# Side-chain edits at the interface of a nanobody and an FHA domain-containing protein

The target is an FHA domain-containing protein from Sessilibacter corallicola: MTVPSVKENLSQWSLVANDSWIKGQRFQLAKGAQTIGRSTDATLTFPSKHLSRLHAEITVSEDFLFVTDLKSANGTFVNGKLINSAKIKPGDHIRFDQFSFVVEGPQNHA

The starting binder is a nanobody (VHH) of 114 residues: QVQLVESGGGLVQAGGSLRLSCAASGSISNANQAGWYRQAPGKQRELVAAIYLGGNIIYADSVKGRFTLSRDNAKNTVYLQMNSLKPEDTAVYYCNVKKYGGYWGQGTQVTVSS

In silico complex, binder last:
Amino acid sequence: MTVPSVKENLSQWSLVANDSWIKGQRFQLAKGAQTIGRSTDATLTFPSKHLSRLHAEITVSEDFLFVTDLKSANGTFVNGKLINSAKIKPGDHIRFDQFSFVVEGPQNHA
Amino acid sequence: QVQLVESGGGLVQAGGSLRLSCAASGSISNANQAGWYRQAPGKQRELVAAIYLGGNIIYADSVKGRFTLSRDNAKNTVYLQMNSLKPEDTAVYYCNVKKYGGYWGQGTQVTVSS
């Protein structure tokens, strides 16, 4: 019986931090559902006071990224607009309270 | 399920060094996060250092320049090199890996005497 390789879980989606405290770092996203938050119970944890303990869920596939706010204290914003859920395009800006990222993802270019 | 086995803790004098190891039962190269937290008596557990998917590393301000996190993907092991240790570094150090769930080691005691 074979175990799936680590490469099967990787995606072409990344979050590029806008905040100076993490200096524009790129955080590659694995496929599947991940919880972003301040709590150690989140599956993607950042030590930012702007994040609720469990702030949002990010669902990643080959072709899409979907973000859902988990009733966060200060909200989740896509391109400046408060959302409950949103489908994300490459280049979109996601902000969890004041903790923000630019999304990079798959591109089909000529 | 990922099992984590920590080692390398102990008693050391201030100014000394220790190297903590955390051996994982499975691959950690695809984990969303892997690293170390610590908890001193009467305090909440705090981040010491974490490596994220893609290789970024974040350190707590209190340890920057003194501690170095590294990862050996071939051995599924995360290391914390702790130099210039201070009594305030005394704590139980916990390995943590986040891979669709949070996995924790049993903790290893680090005691820094003055």

The site centres on target strand residues Q25 to Q28 and L44 to F46, which offer hydrophobic side chains and backbone groups available for hydrogen bonding. In the nanobody's CDR2 loop, Y52, N56 and I58 gather around target F27, while L53 reaches target L10 and Q28 to A30. Q33 in CDR1 hydrogen-bonds to the target backbone at T45, and K98 in CDR3 does so at T40 and A42.

Numbering is sequential along each chain rather than by an antibody scheme. All edits are to the binder, and each candidate is made from and compared with the working design, the best so far. However plausible they seem, the structures and binding effects described here are computed, not measured.

## 1. Y52F/N56S/K99T

Y52F/N56S/K99T gives a predicted gain and becomes the working design. Binder F52 keeps the tyrosine's contacts with target F27, L44 and F46 but, lacking the hydroxyl, loses its hydrogen bond to the T45 backbone. Binder S56 gives up a bond to target Q25 while retaining the one to the R26 backbone. In CDR3, T99 only grazes target T43, but its neighbour K98 gains a hydrogen bond to target T45. No single edit can take the credit.

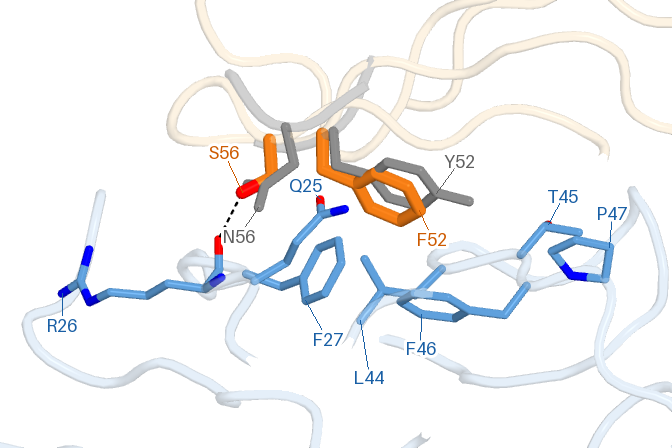
Y52F and N56S are shown near target R26, F27, L44 and F46, with old side chains gray, new ones orange and target residues blue. In every panel, a dashed line is a polar contact in that particular model; a bond that most other predictions lack is treated as absent in the text.

## 2. N32K/S56D/Y100I

With N32K/S56D/Y100I, predicted binding is about the same, and the working design stays. The longer K32 in CDR1 extends beyond target T43 to A30 and Q34. Binder D56 remains against target F27 but loses the bond to R26, and position 100 in CDR3 has no lasting contact either way. The added packing may offset the lost bond.

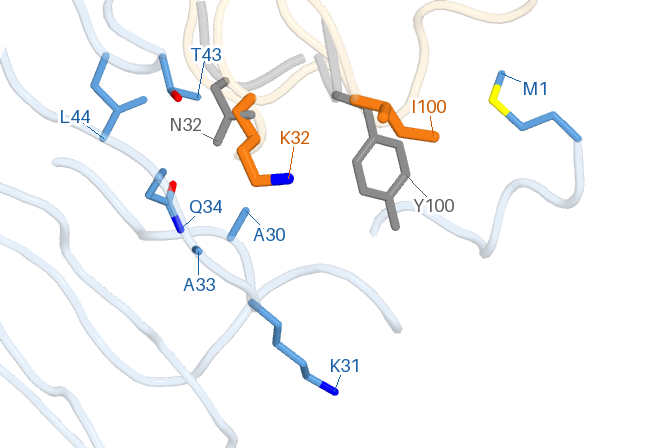
N32K and Y100I are shown with target A30, Q34 and T43.

## 3. S27V/S56K/Y103F

S27V/S56K/Y103F is predicted to be very harmful and is set aside. The candidate cannot be placed reliably on the target, so its contacts are unknown. Of the replaced binder residues, only S56 has steady contacts, which suggests that a long, positive lysine fits poorly beside target R26 and F27. Indirect effects from the CDR1 and CDR3 edits remain possible.

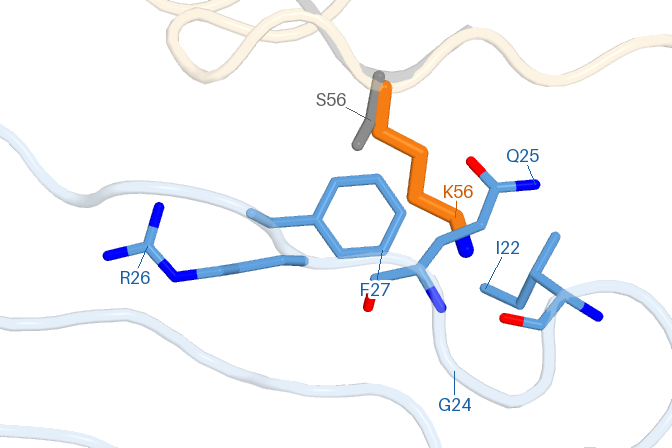
S56K is laid onto the working design's pose beside target Q25, R26 and F27.

## 4. G54L/S56N

Predicted binding is much weaker with G54L/S56N, and neither edit is kept. In the working design, binder G54 lightly brushes target Q28, but no dependable complex emerges for the candidate. Since the starting design accommodates N56, suspicion falls more on the leucine, a bulky side chain that cannot hydrogen-bond to the nearby target backbone.

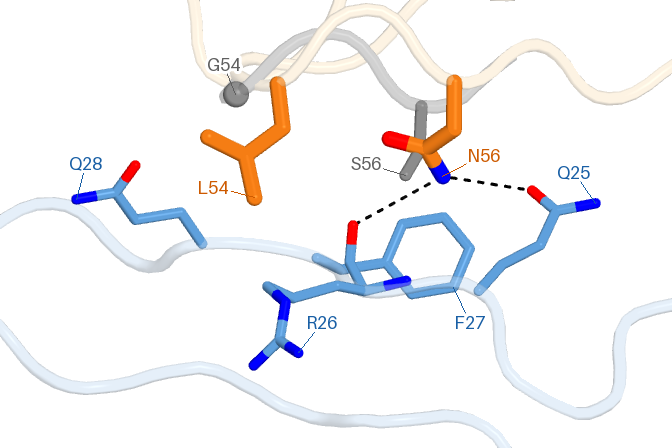
G54L and S56N appear alongside target Q25 to Q28.

## 5. N32P/Y100R

N32P/Y100R is predicted to be helpful, and both edits enter the working design. Binder P32 rests against target T43 as the asparagine does, while R100 makes no steady contact. Elsewhere, binder N30 shifts from target V6 to N9, and binder L53 picks up target Q28. Proline restricts the backbone and may settle CDR1 in a useful shape, although its effect cannot be separated from the arginine's.

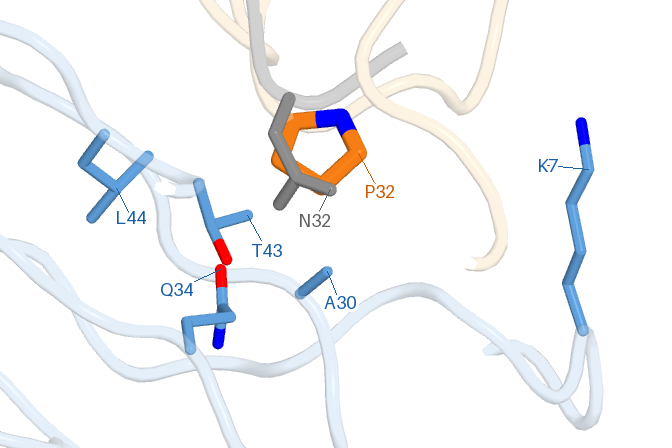
N32P is shown with target A30, Q34 and T43.

## 6. L53R/S56N/Y59W

A large predicted loss follows L53R/S56N/Y59W, so the working design stands. Before the edits, binder L53 lies against target L10, Q28 and A30, and binder Y59 just reaches target W21. Afterwards the binding geometry is uncertain. A charged arginine may be ill suited to the leucine's largely nonpolar surroundings, but the other two CDR2 edits could contribute.

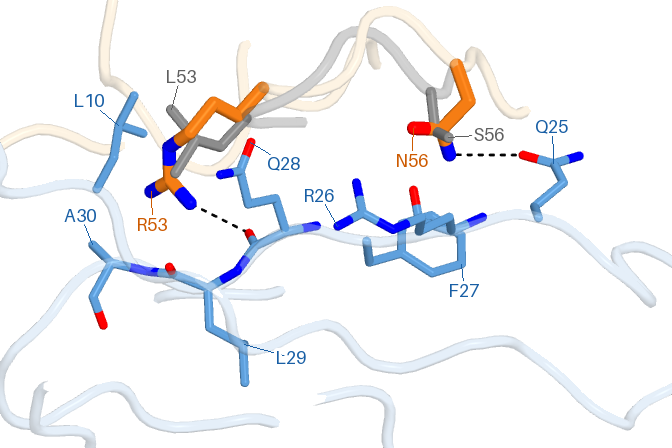
L53R and S56N appear with target L10 and Q25 to A30.

## 7. N30H/F52P/Y59N

N30H/F52P/Y59N makes predicted binding much weaker and is dropped. It replaces binder N30, whose backbone hydrogen-bonds to target N9, and removes the ring at 52 that lies against target F27, L44 and F46. Proline cannot supply that surface and may also distort CDR2. Without a trustworthy model of the complex, this is only a plausible explanation.

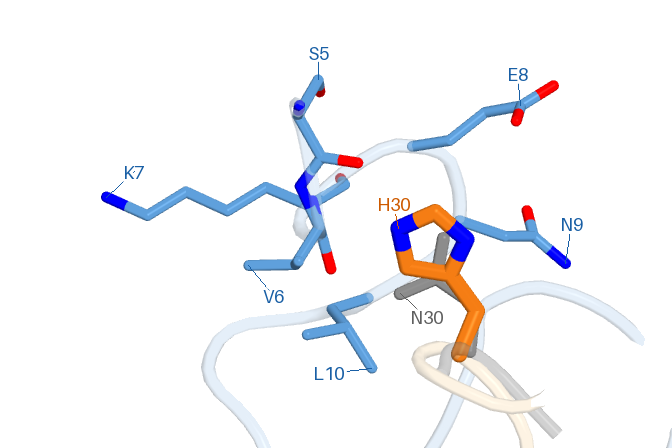
N30H is shown beside target S5 to L10.

## 8. F52Y/K98G

F52Y/K98G brings a large predicted loss and is not retained. Binder Y52 keeps the aromatic packing and restores the bond to the target T45 backbone. Binder G98, however, scarcely meets target T43, whereas the lysine lies along it and hydrogen-bonds to T45 and the backbone of T40 and A42. Losing this network is the likelier cause, since glycine has neither lysine's reach nor its charged tip.

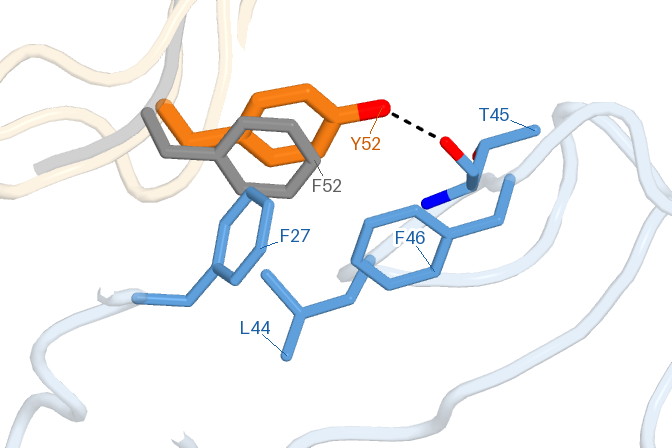
F52Y is shown among target F27, L44, T45 and F46.

## 9. S56L/I57T

For S56L/I57T, predicted binding is far weaker, and the working design is unchanged. Binder L56 contacts target I22, Q25 and F27 and forms a backbone-to-backbone bond with R26. The backbone of binder T57 bonds to target Q25, which the isoleucine only skims. Binder N30 loses its packing against target N9, but the contacts do not explain so large a decline.

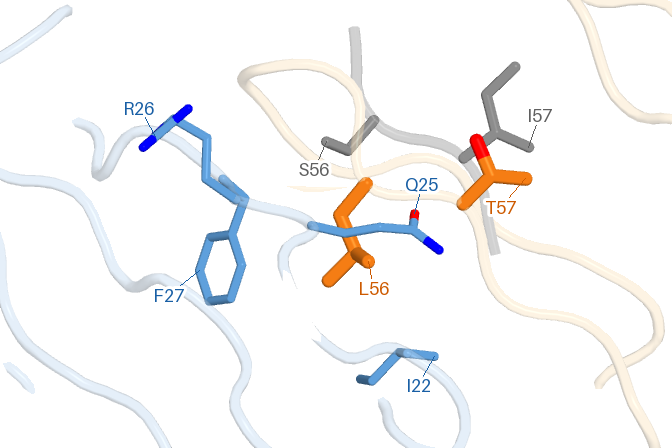
S56L and I57T appear with target I22, Q25, R26 and F27.

## 10. I57V/I58D/Y59L

The CDR2 edits I57V/I58D/Y59L are predicted to be strongly harmful and are discarded. Binder I57 and Y59 have only marginal contacts, whereas I58 sits against the aromatic target residues W21, F27 and F46. The candidate's own contacts cannot be established, but aspartate is the main suspect, because moving a charge from water onto a hydrophobic patch is costly.

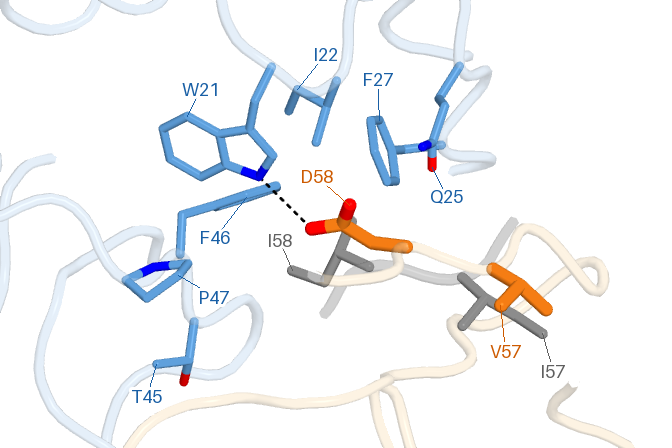
I57V and I58D are shown with target W21, Q25, F27 and F46.

## 11. N30L/S56A/I58T

N30L/S56A/I58T produces a large predicted loss and is left behind. Binder L30 contacts target V6 in place of N9, and binder A56, lacking a hydroxyl, makes no bond to the target R26 backbone. The smaller, more polar T58 of the binder keeps target F27 and gains P47, but loses W21 and F46. Any of these changes could matter.

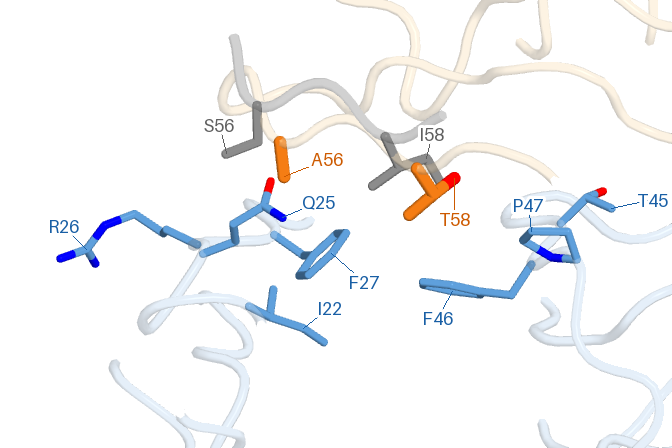
S56A and I58T appear near target R26, F27, F46 and P47.

## 12. S29R/G54N/S56L

Predicted binding is much weaker for S29R/G54N/S56L, which is not carried forward. In the working design, S29 has no steady contact, G54 is just within reach of target Q28, and S56 bonds to the target R26 backbone. The candidate has no reliable placement. It shares S56L with candidate 9, which points toward that leucine without isolating it.

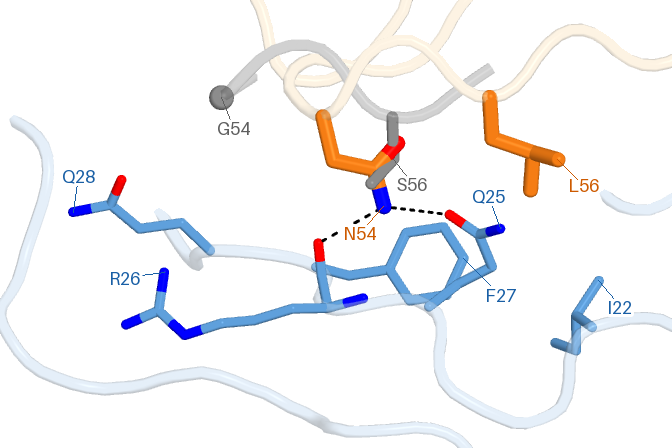
G54N and S56L are shown with target I22 and Q25 to Q28.

## 13. P32T/S56D

P32T/S56D is predicted to be very harmful, and the working design stays. Yet binder T32 adds a hydrogen bond to the target T43 backbone, and binder D56 bonds to both target Q25 and the R26 backbone. What disappears is the packing gained in candidate 5, of binder N30 against target N9 and binder L53 against target Q28. Because S56D is tolerated in candidate 2, removing the proline may matter more, although the backgrounds differ.

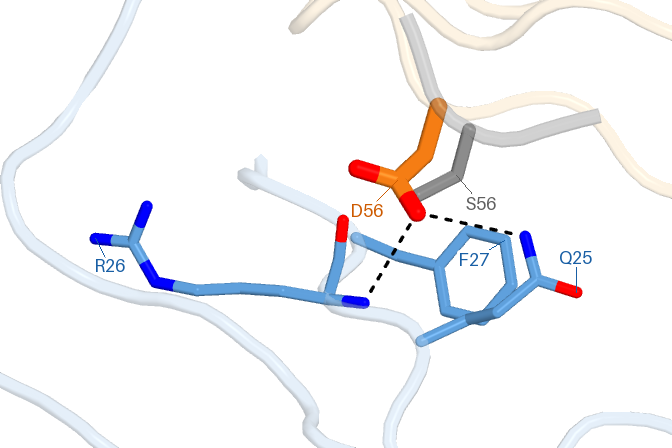
S56D is shown beside target Q25, R26 and F27.

## 14. Y59F

Y59F alone is predicted to be harmless, but offers no clear gain and is not adopted. Either ring makes only glancing contact with target W21, so the hydroxyl at this CDR2 position appears dispensable.

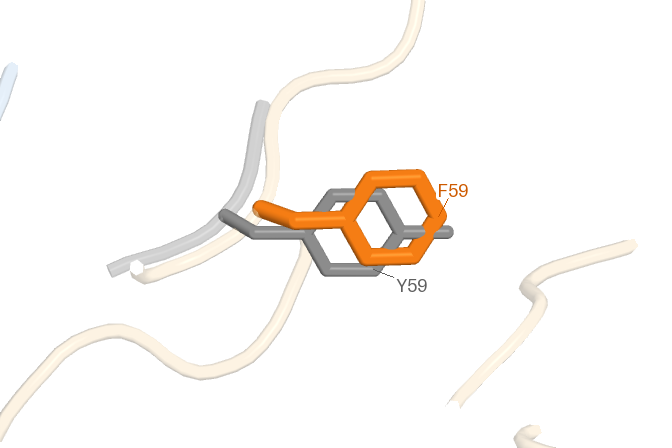
Y59F is shown with no target residue close enough to be drawn.

## 15. S56T/Y59H

S56T/Y59H leaves predicted binding essentially unchanged, and the working design stands. Binder T56 preserves the bond to the target R26 backbone and contacts Q25 as well as F27, while binder H59 remains peripheral. Packing is lost between binder L53 and target Q28, and between binder K98 and target T43. Threonine, also small and hydroxyl-bearing, seems a reasonable substitute for serine here.

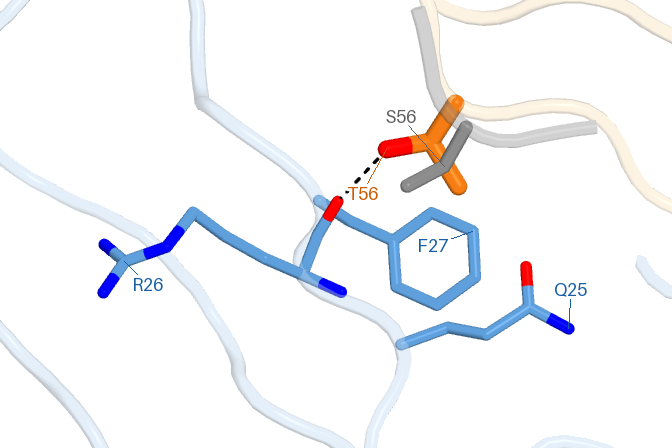
S56T appears next to target Q25, R26 and F27.

## 16. I58E

The single edit I58E causes a large predicted loss and is rejected. It replaces the isoleucine facing target W21, F27 and F46 with a charged side chain, and no credible complex results. Together with the aspartate and threonine of candidates 10 and 11, this suggests that binder position 58 needs hydrophobic bulk.

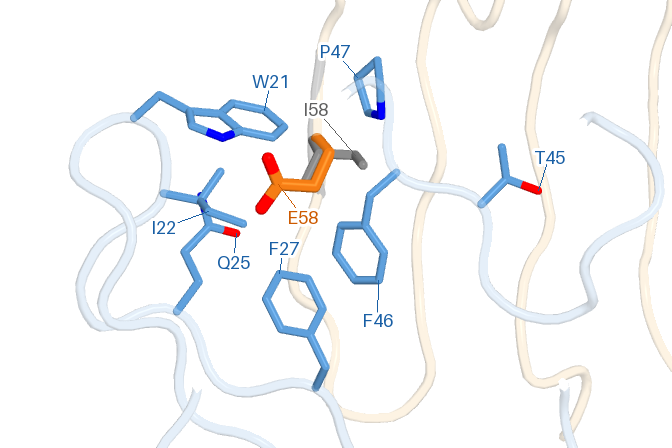
I58E is laid onto the working design's pose near target W21, F27 and F46.

## 17. G54N

With G54N alone, predicted binding is stronger, and the edit joins the working design. Where glycine hardly reaches target Q28, asparagine rests against it and hydrogen-bonds to the target backbone at R26 and Q28. Its amide can both donate and accept hydrogen bonds, which probably suits this strand better than the leucine of candidate 4. The predicted loss in candidate 12 therefore seems to arise from the accompanying edits or their combination with N54.

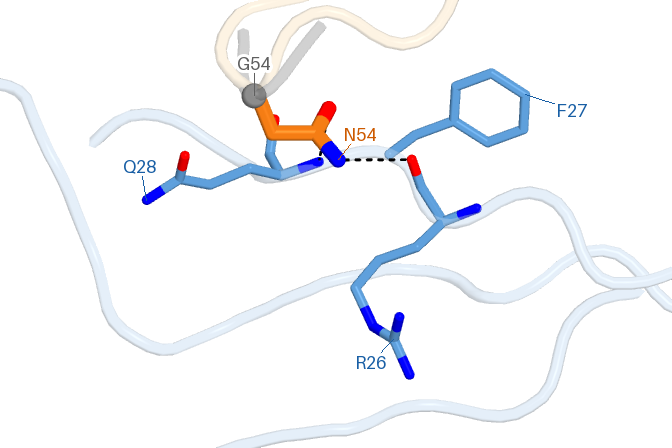
G54N is shown beside target R26, F27 and Q28.

## 18. N30D/L53F/K98R

N30D/L53F/K98R leads to much weaker predicted binding and is not kept. Each edit alters a contacting binder residue: N30 at target N9, L53 at target L10 and Q28 to A30, and K98 at target T40, A42, T43 and T45. Phenylalanine preserves hydrophobicity and arginine preserves charge, so shape may matter at these positions. The new charge at 30 could also be responsible, and the modelled complex is too uncertain to decide.

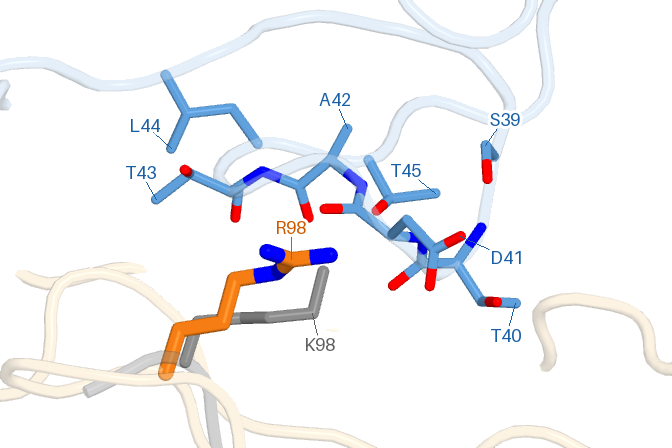
K98R is laid onto the working design's pose near target T40, A42, T43 and T45.

## The final design and what the target favors

The best design overall is candidate 17, which carries N32P/Y52F/G54N/N56S/K99T/Y100R. Its predicted binding is much stronger than that of the starting nanobody, and its interface is modelled with confidence.

Its sequence is: QVQLVESGGGLVQAGGSLRLSCAASGSISNAPQAGWYRQAPGKQRELVAAIFLNGSIIYADSVKGRFTLSRDNAKNTVYLQMNSLKPEDTAVYYCNVKTRGGYWGQGTQVTVSS

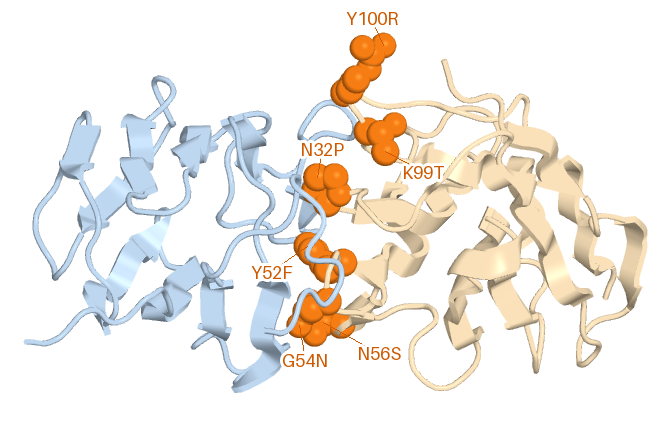
The final complex is shown with the target pale blue, the binder pale orange and the side chains that differ from the start as orange spheres.

The predictions favor a binder whose CDR2 combines hydrophobic packing with hydrogen bonds to the target backbone. An aromatic ring at binder position 52 and isoleucine at 58 cover target F27 and F46, while leucine at binder position 53 meets target L10, L29 and A30. Asparagine at binder position 54 and a small hydroxyl-bearing residue at 56 engage the target strand around R26. Only the preferences at 54 and 58 rest on single edits, and the others are inferred from combinations.

Outside CDR2, the predictions favor lysine at binder position 98, reaching the target backbone at T40 and A42, and probably proline at 32 with N30 retained. Binder position 59 tolerates phenylalanine or histidine, and 99 and 100 contribute little direct contact.

The clearest thing to avoid in the binder is a negative charge at 58. With less certainty, the predictions also disfavor threonine at 58, proline at 52, arginine or phenylalanine at 53, leucine at 54, leucine or lysine at 56, and replacement of K98.